Q: A lysine sits on a loop of a DUF5615 domain-containing protein from Alphaproteobacteria, between helices bearing hydrophobic side chains. What does an antibody Fv need to bind there?

The target is: MTATRLRLSLVLDEGVPVSVGKAFQEAGHEVHWFNDVFTKGAPDPLVATVAQLNEWVLIALDGDMKQLAKSAGIGHRSFSKLSLIKLSCDETVAAARVRVCMSLIEHEWHNGVTNGADRCLFLEIGNSWIRSNR

The starting Fv is: VH: EVQLVQSGAEVKKPGESLKISCKGSGYFSPTDAFGWVRQMPGKGLEWMGIIWPYVSDTRYSPSFQGQVTISADKSITTAYLQWSSLKASDTAMYYCARVPFLFGGTFAYWGQGTLVTVSS VL: DIVMTQTPLSSPVTLGQPASISCRSSQSLVDSYGNTYLSWLQQRPGQPPRLLIYKASNRASGVPDRFSGSGAGTDFTLKISRVEAEDVGVYYCMQSYKGYFTFGGGTKVEIK

Backbone model:
């Protein structure tokens, strides 16, 4: 198998715990912190647009995705290329869940990139489960 | 250098419509916004609303919701403030401001102002 | 709605003496990263507002070091260590928390 591991570049939506970003950094991935890219309270469509334009994986809390759903869903008109990790777990365990799931996240990213997928990653991480919606 | 140039002063009658503009120069990031601020004669500053032109997303102060329309044309980096029917109480100085991410989302750069006078 | 309350309304100051302006917010302006979303603006007579201080204590480019901001949470202060003639004008605090904006009522600084 290739020894080259594809690095993710991610942006954390507002309210995602700092420890989640640190978990990705510890695994060697690039993290863009919300307040380094956006003003506080930036609208969800702007966050999604910037993430898609920069080919960043957006990490968002489950509740935050409701705003994007109102704009005709993430995948089909405006955000068909947006890679997303949705955290549906308790915030107190989110970093631990990400660490446990890291190799699967990396695998799904690698597959999406190497197969030329429009959306390279779409995962949901719960307290005891993970779901791919690609 | 970032500069904001507003359209010229306006003298109007009650009931007339008006659209004033604010043109930005320099680099304009997708994350930048334009804010509009009213200053009534001898009074303080009042935030009216903000627009993110890249996504056409607009927020209004509760005091101005339904009173004005904020819009933008991102191709020429221009924001607009618009009334469908002016009132004498709309007589004021109107400022635009640019809101880059760099300063924590504050009004970092200001236009020269547009004086609007509404009198019968 | 975050209410911003400024005191005093007017601050007449002898040239070369300090001035101190207070601002209070109805709720905390600090986020989980420790950033404080409080700014100070200066409006000289006949001029548009100008950013002086952002994130409570950072001077904007070109602002003299005689201006300083302090405070956290809900209580903030702008100080001018030695007032000069060009410092005459109205000073506003402003909150930018959650992408909604509120100004304080303003404080007029004038030379007595």
């Amino acid at each position: 198998m290739t020894a080259t591991r594809l690095r993710l570049s991610l942006v954390l939506d507002e309210g995602v715990p700092v420890s989640v970003g640190k978990a990705f950094q510890e695994a060697g991935h690039e993290v863009h912190w919300f307040n380094d890219v956006f003003t506080k309270g930036a609208p969800d469509p702007l966050v999604a647009t910037v993430a898609q334009l920069n080919e960043w994986v957006l990490i968002a809390l489950d509740g935050d995705m409701k705003q994007l759903a109102k704009s005709a869903g993430i995948g089909h008109r405006s955000f068909s290329k947006l890679s997303l990790i949705k955290l549906s777990c308790d915030e107190t365990v989110a970093a631990a869940r990400v660490r446990v799931c890291m190799s699967l996240i990396e695998h799904e990213w690698h597959n999406g990139v190497t197969n030329g997928a429009d959306r390279c990653l779409f995962l949901e991480i719960g307290n005891s489960w993970i779901r791919s919606n690609r | 250098e970032v500069q904001l140039v507003q359209s010229g002063a306006e003298v109007k009658k009650p009931g007339e419509s008006l659209k004033i503009s604010c043109k930005g120069s320099g680099y304009f990031s997708p994350t930048d916004a334009f804010g509009w601020v009213r200053q009534m004669p001898g009074k303080g500053l009042e935030w009216m609303g903000i627009i993110w032109p890249y996504v056409s997303d607009t927020r209004y102060s509760p005091s101005f919701q339904g009173q004005v329309t904020i819009s933008a044309d991102k191709s020429i980096t221009t924001a607009y403030l618009q009334w469908s029917s002016l009132k004498a109480s709309d007589t004021a100085m109107y400022y635009c401001a640019r809101v880059p991410f760099l300063f924590g989302g504050t009004f970092a750069y200001w236009g020269q102002g547009t004086l609007v006078t509404v009198s019968s | 709605d975050i209410v911003m309350t400024q005191t005093p309304l007017s601050s007449p100051v002898t040239l070369g003496q300090p001035a101190s302006i207070s601002c209070r917010s109805s709720q905390s302006l600090v986020d989980s990263y420790g950033n404080t979303y409080l700014s100070w603006l200066q409006q000289r007579p006949g001029q548009p507002p100008r950013l002086l201080i952002y994130k409570a204590s950072n001077r904007a480019s070109g602002v003299p070091d005689r201006f300083s901001g302090s405070g956290a949470g809900t209580d903030f202060t702008l100080k001018i260590s030695r007032v000069e003639a060009e410092d005459v004008g109205v000073y506003y605090c402003m909150q930018s928390y959650k992408g909604y904006f509120t100004f304080g009522g303003g404080t007029k600084v004038e030379i007595k």

A: Structures and outcomes here are computed, not measured, with each mutation's effect inferred from a predicted interface. Numbering is sequential along each chain, and binder residues are marked heavy or light. At the start, that lysine, target K40, lies against light Y37 and Y97, while heavy-chain loops cover target D36 to F38, P43 and L46.

Q: In the first round, does heavy V55->L make the binder attach better?

A: No, it is predicted to attach far less well. The valine, in CDR-H2, rests against target L46, and with leucine the complex has no reliable arrangement. Both side chains are hydrophobic, so length or shape may be the trouble. The start remains the parent, the design that receives the next mutation.

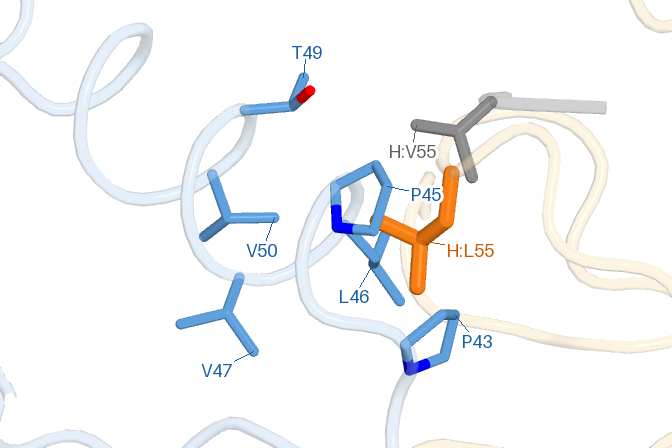
Heavy V55->L is overlaid on the parent's pose near target P43, P45 and L46, with the old side chain gray, the new one orange and target residues blue. These views use one predicted model apiece and draw its polar contacts as dashes; the description keeps to bonds found in a majority of the models.

Q: Does light N35->D leave affinity unchanged?

A: No, predicted affinity rises, and this variant becomes the parent. The CDR-L1 asparagine only grazes the target's own N35, whereas aspartate hydrogen-bonds to it, plausibly because a carboxylate is a good acceptor for an amide. Light Y33 also gains a hydrogen bond to the backbone of target F34.

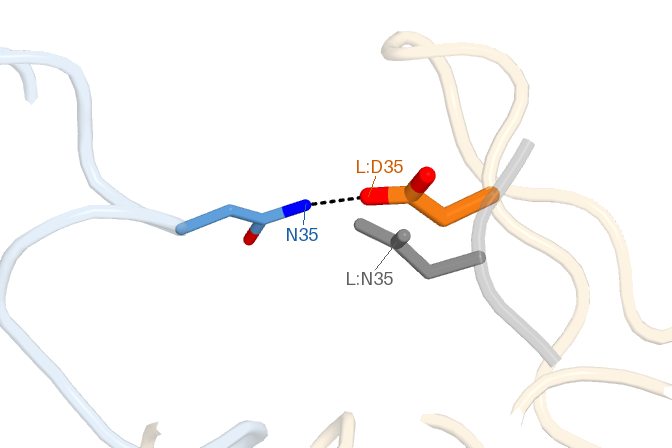
Light N35->D is shown beside target N35.

Q: Does the light D35->Y variant bind better or worse than the parent?

A: Worse, by prediction, so aspartate stays. Tyrosine gives up the hydrogen bond to target N35, instead lying against it and target D36 and bonding to the latter. New contacts appear elsewhere, but heavy F101 leaves target F38, and light Y33 switches its backbone partner from target F34 to V16. The bulky ring seems to shift the interface into a poorer fit.

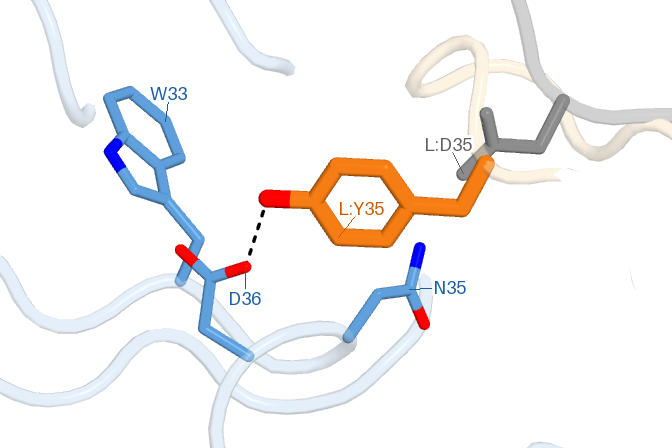
Light D35->Y is shown with target W33, N35 and D36.

Q: Which way does heavy F103->L/light Y33->D shift affinity?

A: Downward, with a large predicted drop. Heavy 103, in CDR-H3, has no consistent target contact as either residue. Light Y33, in CDR-L1, lies against target V18, W33 and N35 and bonds to the F34 backbone. Aspartate keeps only N35 of these, hydrogen-bonding to it, and adds a salt bridge to target K40. Meanwhile light D31 and D35 lose their bonds to target N35, and light D31 sits near the like-charged target E14. That casts suspicion on the light mutation, though this round does not separate the two.

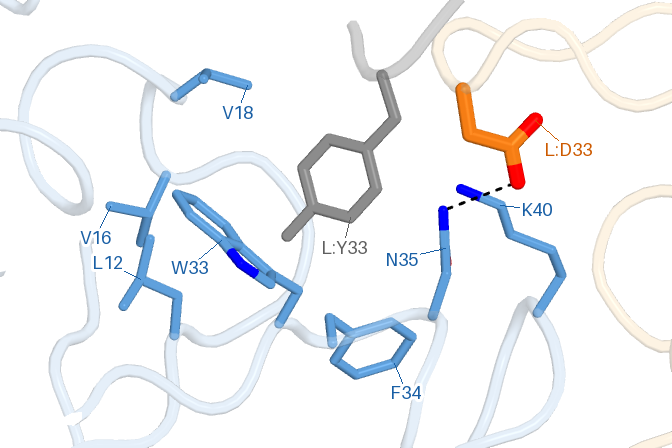
Light Y33->D is shown with target V18, W33, F34, N35 and K40.

Q: True or false: light Y33->G costs the binder some binding.

A: True, the predicted loss is large, and no dependable binding pose emerges. Glycine removes both the ring that covers target V18 and W33 and the hydroxyl available to the F34 backbone. As a lone mutation, it suggests that this side chain anchors the light chain.

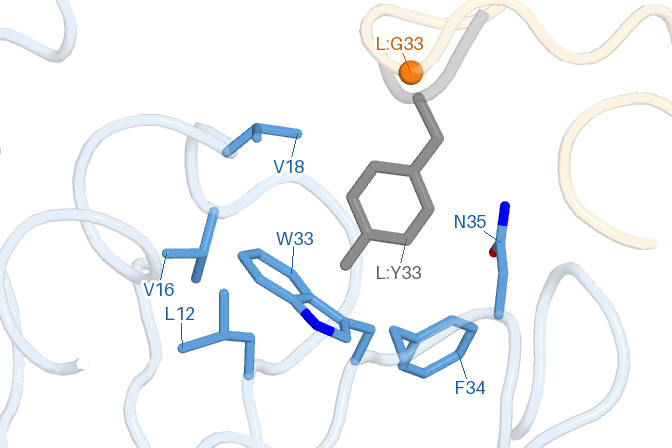
Light Y33->G is overlaid on the parent's pose near target V18, W33, F34 and N35.

Q: After light S32->L, does the binder attach better?

A: No, modelled binding weakens. This CDR-L1 serine just brushes target V18, while leucine settles against target G15. The contacts do not explain the decline.

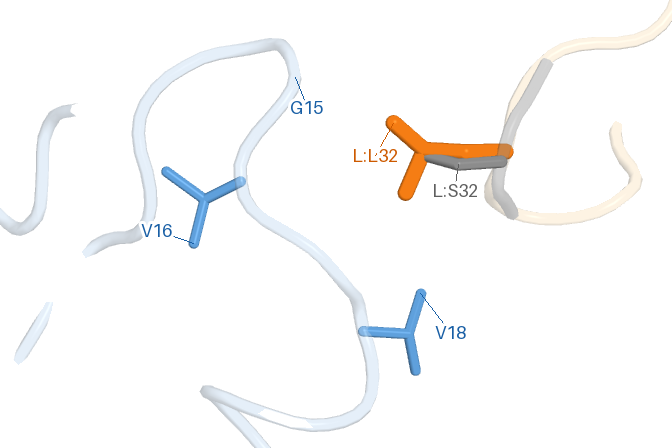
Light S32->L is shown with target G15, V16 and V18.

Q: Does light Y33->N leave affinity intact?

A: No, predicted affinity falls sharply. Asparagine hardly reaches target N35 and makes none of tyrosine's other contacts. Light D31 and Y37 also lose hydrogen bonds to target N35, so the ring may help hold its neighbours in position, a job that a small polar group apparently cannot do.

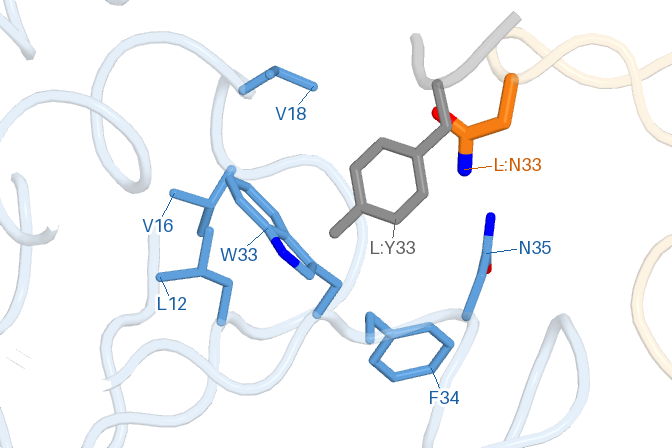
Light Y33->N is shown with target V18, W33, F34 and N35.

Q: Is heavy T31->S/light Y33->D a better or worse variant to order than the parent?

A: Far worse in predicted binding, with no trustworthy pose. Heavy T31, in CDR-H1, touches target F38, and serine lacks its methyl group. Losing the light tyrosine could account for the result, given the earlier rounds, so the serine's own effect is unknown.

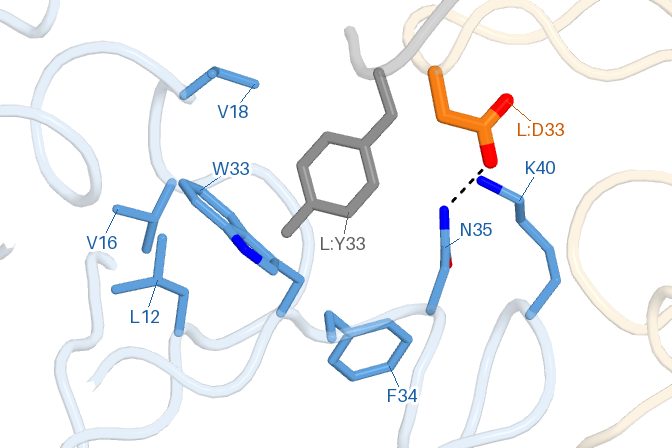
Light Y33->D is shown among target V18, W33, F34, N35 and K40.

Q: In which direction does light Y33->F/G99->E move affinity?

A: Steeply downward, as computed, and the binder's placement becomes uncertain. Phenylalanine keeps the ring but has no hydroxyl to offer the target F34 backbone. Glutamate adds bulk and charge in CDR-L3, where glycine skims target K40 and G41. Either mutation, or both, could be responsible.

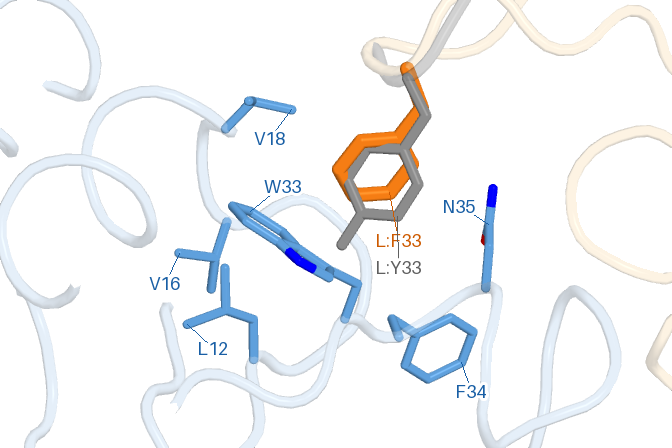
Light Y33->F is overlaid on the parent's pose near target V18, W33, F34 and N35.

Q: True or false: light D31->L gives up some binding.

A: True, a great deal of it by prediction. This CDR-L1 aspartate hydrogen-bonds to target N35 and forms a salt bridge with target K40. Leucine's side chain can do neither, which probably explains why no convincing complex is modelled.

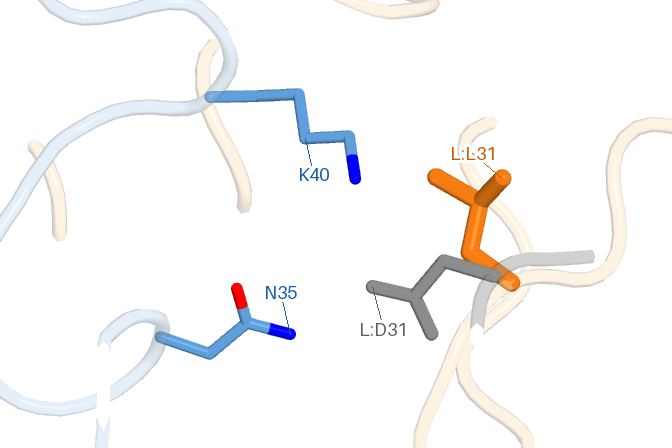
Light D31->L is overlaid on the parent's pose beside target N35 and K40.

Q: Does the binder attach better with heavy Y54->L?

A: Yes, it is predicted to, and the new parent carries this leucine along with light D35. The CDR-H2 tyrosine contacts target L46 and T49. Leucine keeps only L46, but heavy T31 gains a hydrogen bond to the backbone of target V37. A smaller hydrophobic residue may let the heavy chain seat more comfortably against the helix.

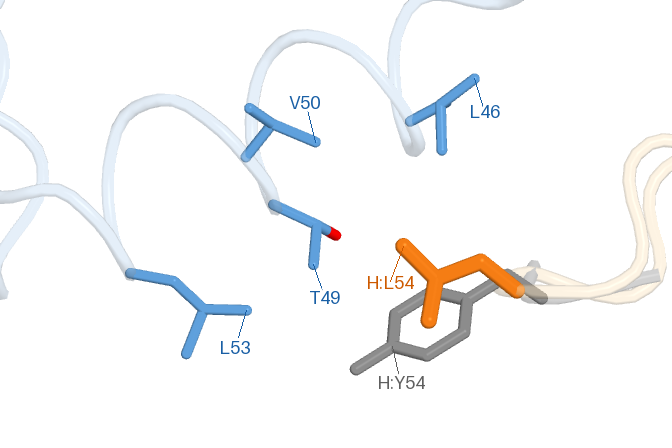
Heavy Y54->L is shown with target L46, T49, V50 and L53.

Q: Is affinity intact after heavy V55->D?

A: No, it is expected to drop severely, and the pose is unresolved. Aspartate puts a charge where valine meets the hydrophobic target L46. Since leucine also fares badly here, the position appears to need a side chain both compact and nonpolar.

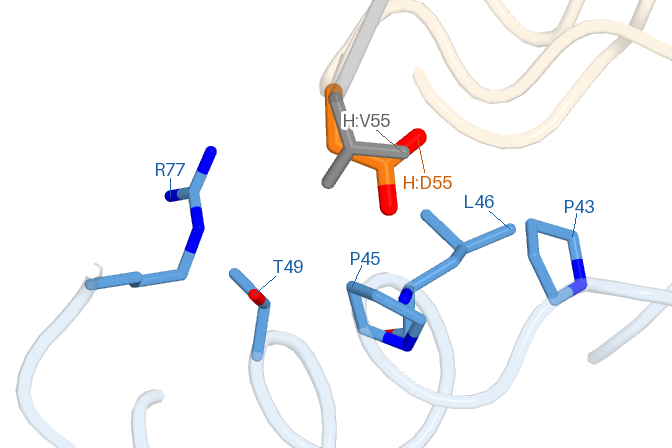
Heavy V55->D is overlaid on the parent's pose near target P43, P45, L46 and R77.

Q: Does the heavy F101->K variant bind better or worse than the parent?

A: Much worse, as modelled. The CDR-H3 phenylalanine spans target D36, V37, F38 and T39. Lysine still reaches the first three and bonds to the D36 backbone, but heavy T31 trades its contacts with target V37 and F38 for one with L46. A flexible, charged chain seems a poor substitute for a flat ring on this largely hydrophobic patch.

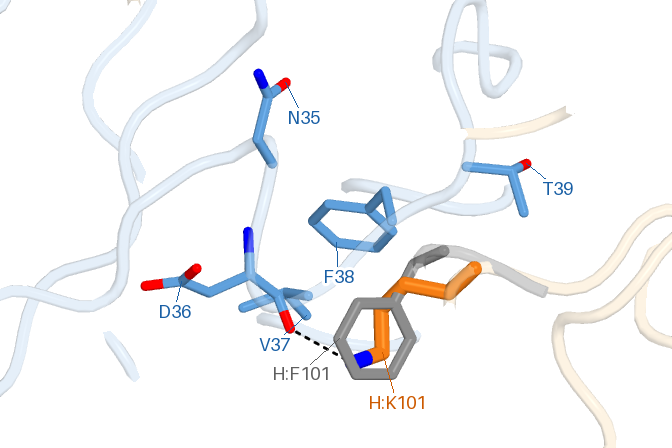
Heavy F101->K is shown with target D36, V37, F38 and T39.

Q: Which way does light Y37->F/K98->N shift affinity?

A: Upward, by prediction, and both mutations are kept. In CDR-L1, phenylalanine stays against target K40 but loses tyrosine's hydrogen bond to target N35. Light 98, in CDR-L3, only grazes target K40 and G41 as either residue, and light Y97 loses its contact with that lysine. Removing a positive charge near target K40 might help, but the contacts do not explain the gain, and neither mutation can be credited alone.

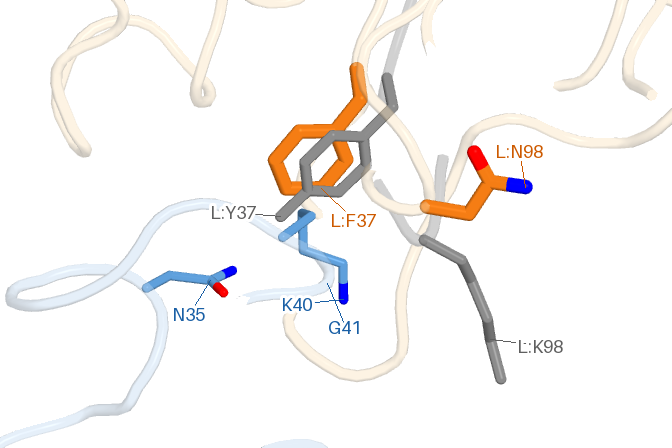
Light Y37->F/K98->N is shown with target N35, K40 and G41.

Q: Which design comes out best overall?

A: The one carrying heavy Y54->L and light N35->D/Y37->F/K98->N. It is predicted to bind far better than the start, with a confidently modelled interface.

Its sequence is: VH: EVQLVQSGAEVKKPGESLKISCKGSGYFSPTDAFGWVRQMPGKGLEWMGIIWPLVSDTRYSPSFQGQVTISADKSITTAYLQWSSLKASDTAMYYCARVPFLFGGTFAYWGQGTLVTVSS VL: DIVMTQTPLSSPVTLGQPASISCRSSQSLVDSYGDTFLSWLQQRPGQPPRLLIYKASNRASGVPDRFSGSGAGTDFTLKISRVEAEDVGVYYCMQSYNGYFTFGGGTKVEIK

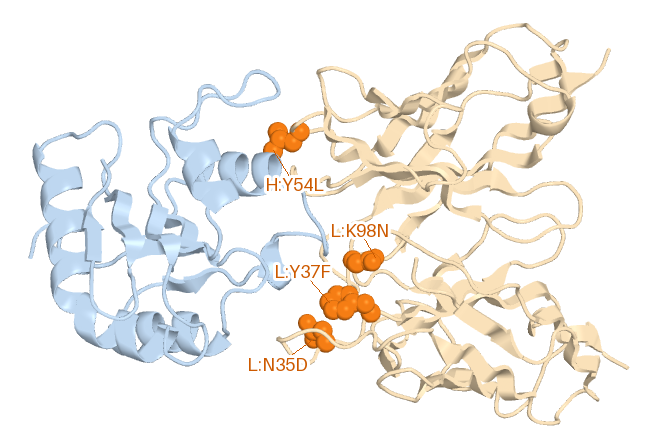
The whole final complex is shown with the target pale blue, the binder pale orange and side chains that differ from the start as orange spheres.

Q: What does this target want from a binder?

A: On the light chain, the predictions favor tyrosine at 33, lying on target V18 and W33 and bonding to the F34 backbone. They favor aspartates at light 31 and 35 around target N35, the former also pairing with target K40, and they prefer light F37 and N98 as a pair.

On the heavy chain, they favor phenylalanine at 101 over target V37 and F38, with leucine at 54 and valine at 55 against target L46. Heavy T31, W52, D57 and R59 add contacts between target V37 and L46, though none is varied alone.

They argue against shrinking light 33, putting leucine at light 31, adding bulk at light 32, light 35 or heavy 55, and placing charge at heavy 55 or 101. A new contact is no assurance of better predicted binding when neighbouring contacts are lost with it.